Researcher: The target is the MD-2-related lipid-recognition domain-containing protein from Stomoxys calcitrans.

Target sequence: MFQKVLLILMIFCQNIINIESAKRPFDLILHSVEVKNVTDLFQDWDCCLRKLAKNRYAISVMITLSRQLAKNAEIEILIHISQPNTSKILKFLEVKLNICDALINLKAAVLIKELFKELMGVSNLPYNCPIKGNVMYNVTDFIVVEKFFPTYTPSLHFNYTLKFYNDRKLIGIYILKGSTVIRN

Starting minibinder sequence: MKKEINEAIEEVIRLAKELAEKTGDSEIVEMFEYKVENIVEKNDDIEDVIELLEIVIRMLERELAAQ

In silico complex, binder last:
């Protein structure tokens, strides 16, 4: 179980293994970020995306929970891709993780610790469970750059979806759409 | 088609082993084994599985060339 959760997190954060080492051979384009409420547990669920420069974007997200998340709360990560010139959608990654277990493993994962530290530095997200209700959680201007993506990413369109579950019921959705374009 | 999938999986794992050897990171093989399993499990269309595996192969080939 611990090994699988750690491995899934490493797959999810592939590009951070090489964050400090190599210039990416592609340009990053973020098209949109969108959030959807499914139940009243997710309140004041909002987001925005700002382009700061070529390959440099700021993402802000806010959420108020009407109550504390259960220990069994889950996050589902879906990475769907399509190649240029097709409308066909391919399911590159679909995994579901327990949120509390993921928080523990993120702190222990040497390879992703720097990305996690950056995210936590611009947010009031909790480091541990429980994830308390009646708190406005926010991420303010988390900077996304091409080096956060795998060094071996081809030209593609991507749809990065997070689905949040509480007591096995879907409560909220976050969708990030973008593209990678090989430089030449 | 099942034969083509098995051949693509074998190529992914071969390339992942080569990358693990060159980088000294033994977890790379297990990482790509899981990625392959996820692709096969989550995609119902055999042609989609093959296309995804070919994308992974190209990703690995680029990473190896950068070593």
């Amino acid at each position: 179980m611990f090994q699988k959760v750690l491995l899934i997190l490493m797959i999810f954060c592939q590009n951070i293994i090489n964050i400090e080492s190599a210039k990416r051979p592609f340009d990053l384009i973020l098209h949109s970020v969108e959030v959807k409420n499914v139940t009243d547990l997710f309140q004041d669920w909002d987001c925005c995306l700002r382009k700061l420069a070529k390959n440099r974007y700021a993402i802000s997200v806010m959420i108020t929970l009407s109550r504390q998340l259960a220990k069994n709360a889950e996050i589902e990560i879906l990475i769907h891709i399509s190649q240029p010139n097709t409308s066909k959608i391919l399911k590159f990654l679909e995994v579901k993780l327990n949120i509390c277990d993921a928080l523990i493993n993120l702190k222990a994962a040497v390879l992703i610790k720097e990305l996690f530290k950056e995210l936590m530095g611009v947010s009031n997200l909790p480091y541990n469970c429980p994830i308390k209700g009646n708190v406005m959680y926010n991420v303010t201007d988390f900077i996304v750059v091409e080096k956060f993506f795998p060094t071996y990413t081809p030209s593609l369109h991507f749809n990065y979806t997070l689905k949040f579950y509480n007591d096995r019921k879907l409560i909220g959705i976050y969708i990030l759409k973008g593209s990678t374009v090989i430089r030449n | 088609m099942k034969k083509e999938i098995n051949e693509a999986i074998e190529e992914v794992i071969r390339l992942a082993k080569e990358l693990a050897e060159k980088t000294g990171d033994s977890e790379i093989v297990e990482m790509f084994e899981y990625k392959v399993e996820n692709i096969v499990e989550k995609n119902d269309d055999i042609e989609d599985v093959i296309e995804l595996l070919e994308i992974v192969i190209r990703m690995l080939e680029r990473e190896l060339a950068a070593q």

Modeller: All the structures and binding effects we discuss are predicted by computer, not measured at the bench.

Researcher: The first round mutates the binder with N38D and E51A. What do the original residues touch?

Modeller: N38, in helix 2, rests on the target's L93 and hydrogen-bonds to the backbone of E94. E51, in helix 3, hydrogen-bonds to target Q83, forms a salt bridge with K88 and lies against L90. The mutant is much less likely to bind, by the model, and has no reliable bound structure, so the starting sequence remains the working design. Alanine cannot make those polar bonds, and aspartate puts a negative charge near E94; either could be responsible.

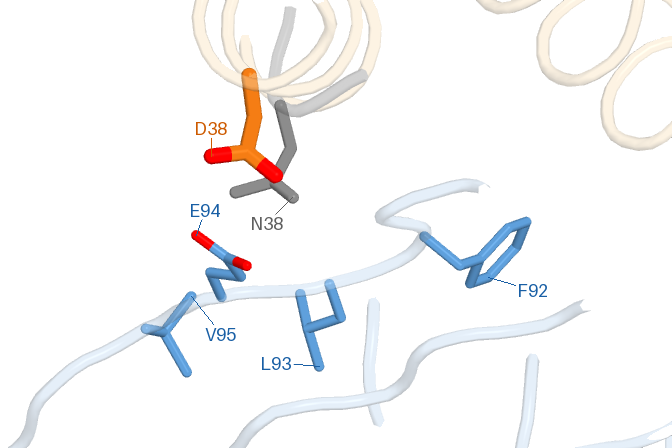
N38D beside target F92, L93, E94 and V95, with the old side chain gray, the new one orange and target residues blue. In every panel, a dashed line is a polar contact in that particular model; the discussion ignores those that don't recur across predictions.

Researcher: What about I50M?

Modeller: I50 is in helix 3 and has no lasting contact with the target. The model finds the mutant more likely to bind, and it becomes the working design. Methionine makes no lasting contact either, so the interface doesn't explain the gain.

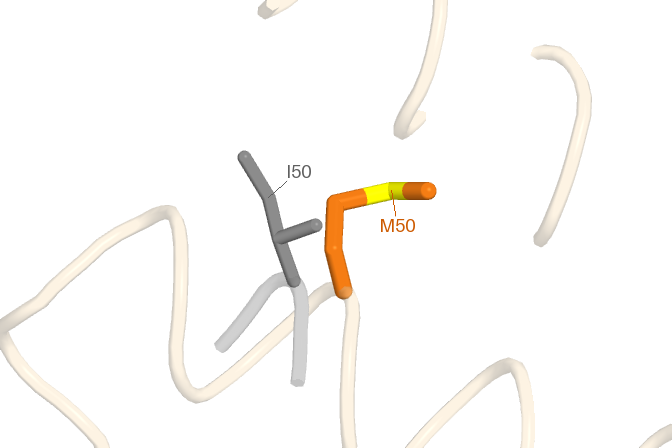
I50M, with no target residue near enough to be drawn.

Researcher: How do E30F and K35Y fare together?

Modeller: Both are in helix 2. E30 touches target L7, while K35 lies against I11 and F92 and hydrogen-bonds to the F92 backbone. Predicted binding becomes less likely, so neither is kept. The aromatic rings meet the same residues, but the hydrogen bond disappears. In helix 3, I55 leaves target P154 as M59 reaches it, and R58 loses target Y152. The added bulk may shift how the binder sits.

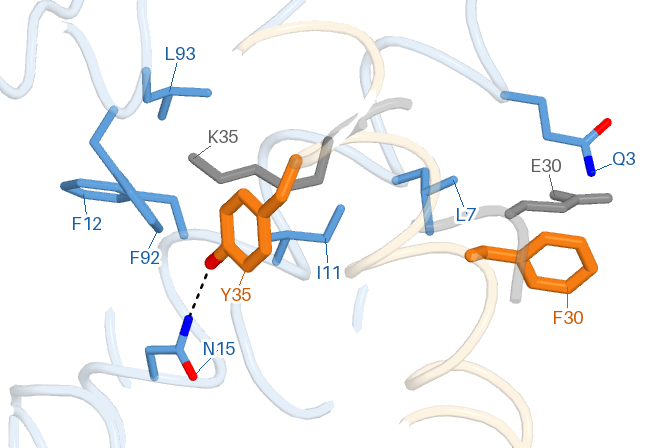
K35Y and E30F near target L7, I11, F12 and F92.

Researcher: And Y34F?

Modeller: Y34, in helix 2, leans on K4 and I8 of the target's N-terminal helix. By the model, removing its hydroxyl leaves the chance of binding about the same, and the working design keeps tyrosine. Phenylalanine meets target I8, I11 and V95, suggesting that either ring can cover this hydrophobic patch.

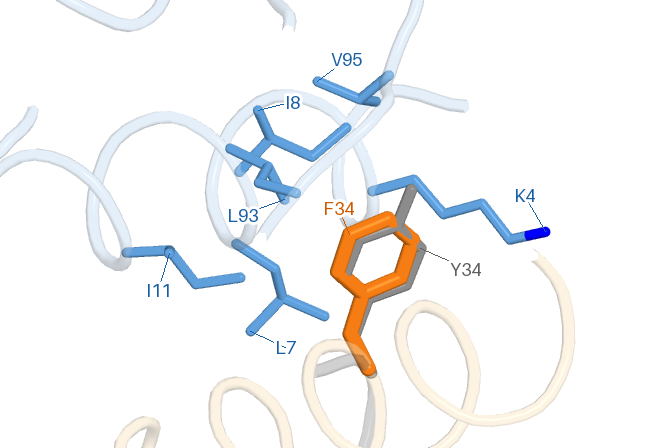
Y34F among target K4, I8, I11 and V95.

Researcher: What happens with K35L and R62K?

Modeller: K35 has its contacts with target I11 and F92, including the backbone hydrogen bond. R62, in helix 3, rests on target Y152. This pair is more likely to bind, by the model, and both join the working design. L35 nestles against I8 and F92 without that hydrogen bond, and K62 stays on Y152. Leucine plausibly suits these oily neighbours better than a charged lysine, though the two mutations' effects can't be separated.

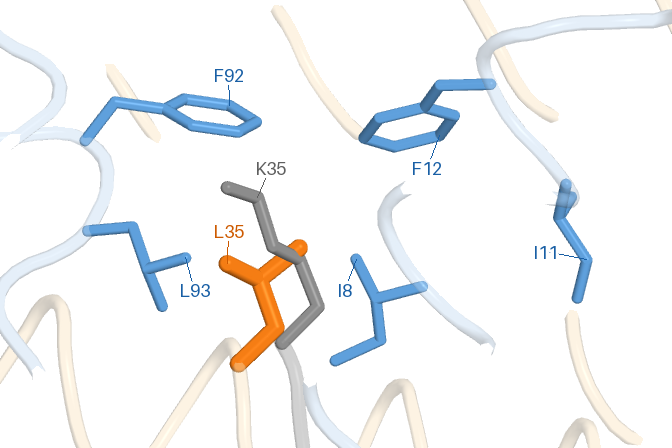
K35L near target I8, I11, F12 and F92.

Researcher: Next come M31E and I55V.

Modeller: M31, in helix 2, covers target L7 and I11, and I55, in helix 3, touches P154. The predicted chance of binding falls sharply, and both mutations are dropped. E31 retains only L7, while the shorter V55 has no steady partner. Each gives up hydrophobic contact, and placing a charge against the target's nonpolar helix is probably costly too.

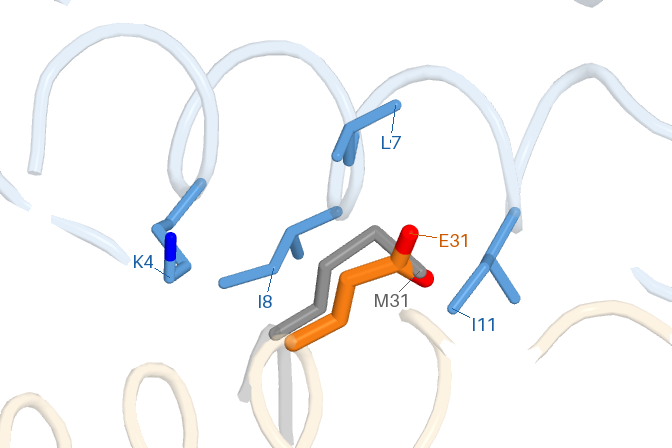
M31E facing target K4, L7, I8 and I11.

Researcher: What do L52N and K62Y do?

Modeller: L52, in helix 3, sits against I81, L90 and F92 on the target's strands, and K62 touches Y152. The model rates this variant far less likely to bind, so the working design stands. N52 gains a hydrogen bond to the target's K91 backbone but loses I81; Y62 meets both T151 and Y152. I suspect the polar asparagine in a hydrophobic cluster, although the tyrosine may contribute.

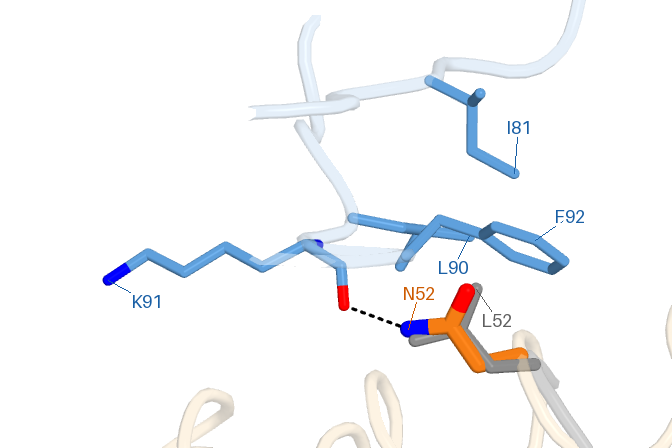
L52N against target I81, L90, K91 and F92.

Researcher: This round combines Y34F with V56L.

Modeller: In the current working design, Y34 only grazes target V5, I8, L93 and V95, and V56, in helix 3, hardly reaches F92. Together the mutations make binding more likely in the prediction, and both are carried forward. F34 settles onto K4, V5, I8 and V95, and L56 onto F92. The binder's M59 also gains P154, and its E63 gains Y152. Since Y34F alone made little difference earlier, leucine's longer reach is a plausible cause, but V56L is not tested alone.

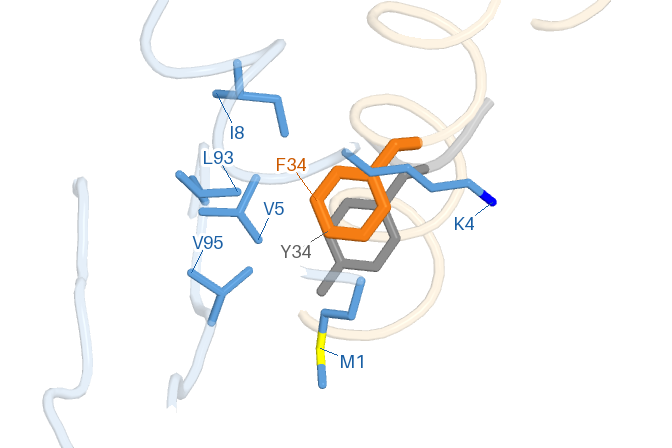
Y34F surrounded by target K4, V5, I8, L93 and V95.

Researcher: How about L52Y with M59W?

Modeller: L52 contacts target I81, L90 and F92, while M59, further along helix 3, rests on P150 and P154. Binding is much less likely by the model, which cannot place the mutant confidently, and the original residues stay. One or both rings may be too large for these sites.

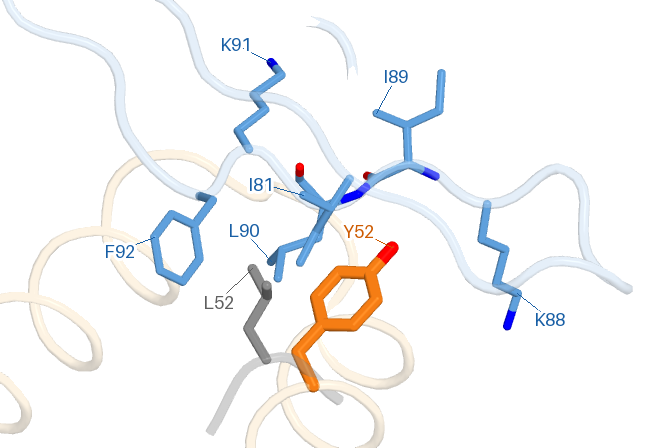
L52Y near target I81, L90, K91 and F92.

Researcher: What does E27V change?

Modeller: E27, in helix 2, touches target L7. The modelled likelihood of binding hardly moves, so the mutation isn't adopted. Valine touches L7 as well, which suggests that the negative charge is dispensable here.

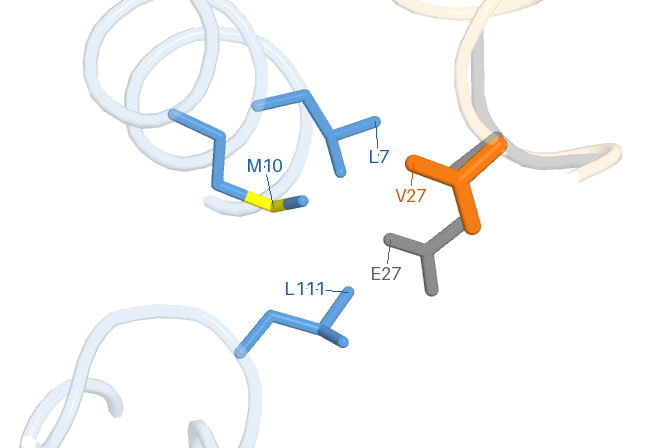
E27V near target L7, M10 and L111.

Researcher: And E27M at the same position?

Modeller: It replaces the same glutamate against target L7. The result is about as likely to bind, by the model, and E27 stays. Methionine also meets L7, while elsewhere the binder's D48 no longer packs against target K88. Extra hydrophobicity at position 27 seems to bring little.

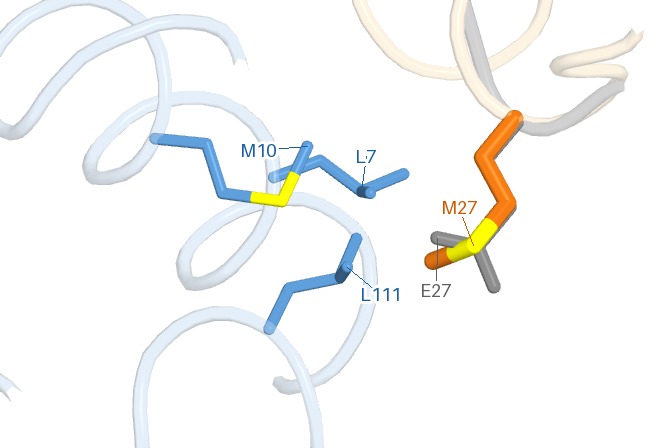
E27M beside target L7, M10 and L111.

Researcher: What comes of L35Q and E51D?

Modeller: L35 lies on target I8 and F92, and E51 engages Q83, K88 and L90. The prediction is essentially unchanged, as the working design remains. Q35 keeps both neighbours and adds a hydrogen bond to the F92 backbone, perhaps offsetting its polarity. D51 loses the bond to Q83 but retains L90 and the K88 salt bridge, so the charge may matter more than the reach.

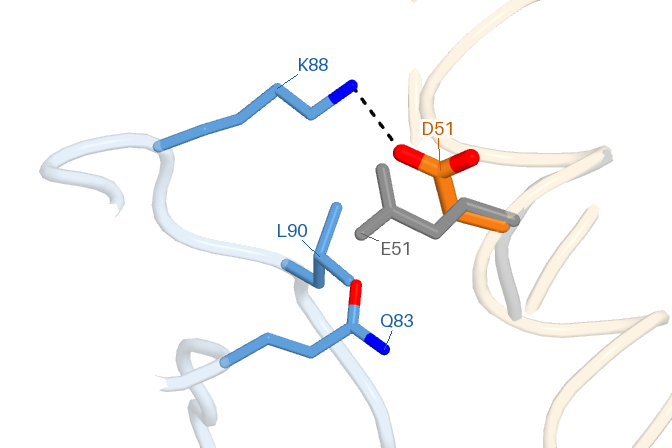
E51D with target Q83, K88 and L90.

Researcher: Now N43R and E63Q.

Modeller: N43, in the loop between helices 2 and 3, touches target K91 and hydrogen-bonds to its backbone. E63, in helix 3, rests on Y152. By the model this design is far less likely to bind, and it is set aside. Q63 stays on Y152, and R43 contacts both K91 and F92, bonding to their backbones. However, the binder's K42 stops packing on K91, and its D48 on K88. A long, positive side chain near those target lysines may disturb the surrounding fit despite its own new contacts.

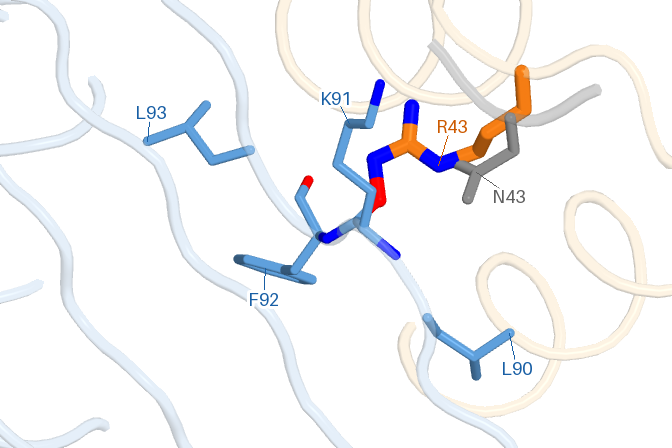
N43R along target L90, K91, F92 and L93.

Researcher: What about K62V alone?

Modeller: K62 lies against target Y152. The model sees no real change in the chance of binding, so lysine is retained. V62 touches T151 and Y152, and the nearby contacts reshuffle. Binder R58 gains Y152, E63 trades Y152 for a hydrogen bond to T151, A66 loses Y152 and M59 loses P154. This target loop appears to accept several arrangements.

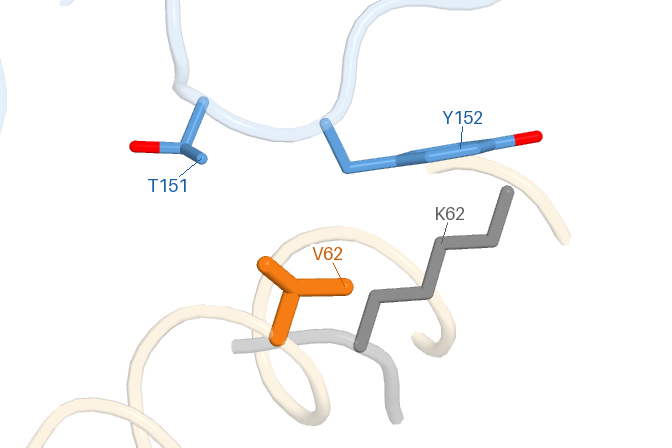
K62V beside target T151 and Y152.

Researcher: How does E27K do alongside N43R?

Modeller: E27 touches target L7, and N43 holds K91 through packing and the backbone hydrogen bond. The pair is predicted to be much less likely to bind, with no dependable bound structure, and neither is kept. N43R has now appeared in two large declines, while position 27 tolerates valine and methionine. That points toward the arginine, though the charge reversal at 27 could also hurt.

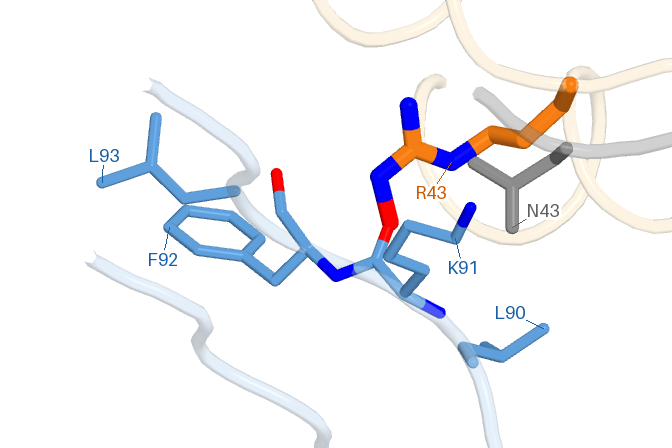
N43R next to target L90, K91, F92 and L93.

Researcher: And E30M with E63V?

Modeller: E30 only brushes target L7, while E63 rests on Y152. Binding is neither more nor less likely to any clear degree, by the model, so both glutamates stay. M30 finds no lasting partner, and V63 touches target I19 as well as Y152. These positions probably lie at the margin of the interface, where added hydrophobicity counts for little.

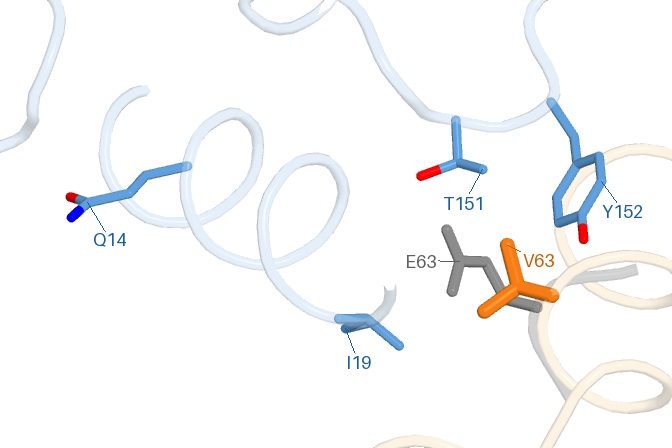
E63V near target Q14, I19, T151 and Y152.

Researcher: What follows from D48Y and A66V?

Modeller: D48, early in helix 3, touches target K88 and L90 and forms a salt bridge with K88. A66, at the helix's far end, touches Y152. The model makes this variant less likely to bind, and the working design is unchanged. Y48 spreads over K88, I89 and L90 but cannot form the salt bridge, and V66 has no steady contact. Binder M59 loses P154, and E63 swaps Y152 for a hydrogen bond to T151. Similar shifts near that loop were tolerated with K62V, so the missing salt bridge is the likelier cause.

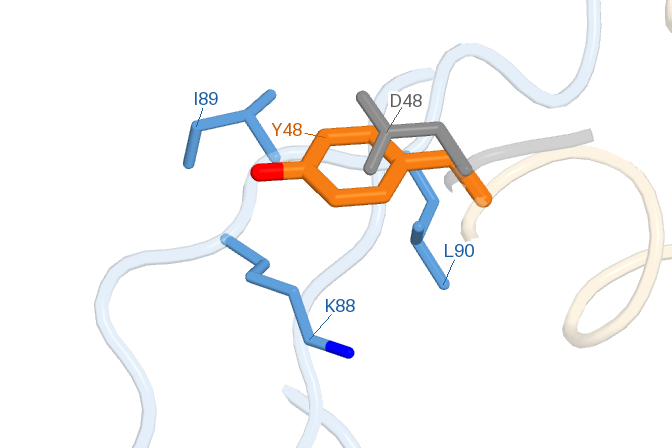
D48Y against target K88, I89 and L90.

Researcher: What about F34Y with E63Q?

Modeller: F34 covers target K4, V5, I8 and V95, and E63 touches Y152. The predicted chance of binding stays about level, and neither mutation is taken up. Y34 keeps only K4, and Q63 remains on Y152. The contacts don't explain why losing that packing costs so little, but the result agrees with the neutral Y34F round. E63Q's tolerance here also adds to the suspicion on N43R.

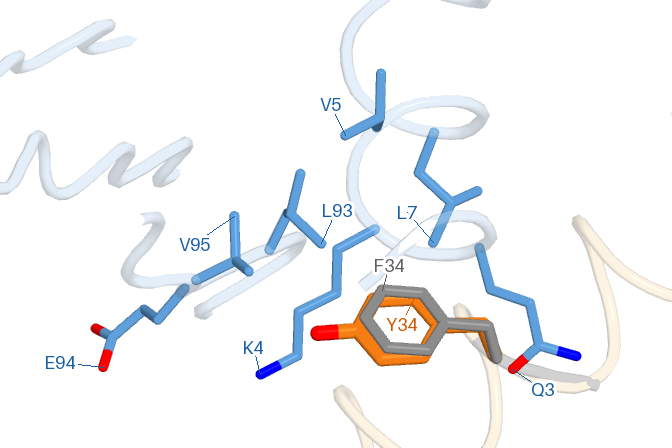
F34Y near target K4, V5, L7, L93 and V95.

Researcher: Which design is best overall?

Modeller: The one carrying Y34F, K35L, I50M, V56L and R62K. By the model it is far more likely to bind than the starting design, and its interface is predicted with confidence.

Final sequence: MKKEINEAIEEVIRLAKELAEKTGDSEIVEMFEFLVENIVEKNDDIEDVMELLEILIRMLEKELAAQ

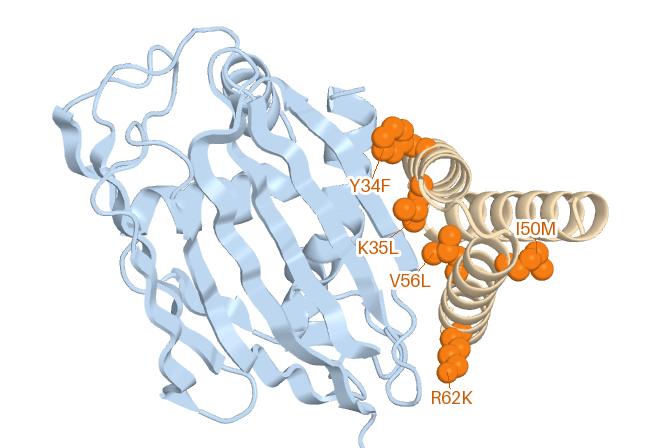
The whole final complex, with the target pale blue, the binder pale orange and the side chains that differ from the start as orange spheres.

Researcher: So what does this target want from a binder?

Modeller: The predictions favor hydrophobic cover on its N-terminal helix and the strands around F92, though many assignments rest on paired mutations. Binder M31, F32 and an aromatic ring at 34 cover the helix, and L35 spans target I8 and F92, with glutamine also tolerated. Leucines at 52 and 56 meet F92, while I55 and M59 rest on P154. Methionine is favored at 50, for reasons the contacts don't show.

Around that core, the predictions favor keeping binder N38 and N43 bonded to the target backbone at E94 and K91, and acidic side chains at 48 and 51 facing K88. Positions 27, 30, 62 and 63 accept some variety. The changes to be wary of are charge at 31, a polar residue at 52, a shorter one at 55, bulky rings at 35, 52 or 59, arginine at 43 and loss of either salt bridge. Extra contacts alone do not make predicted binding more likely.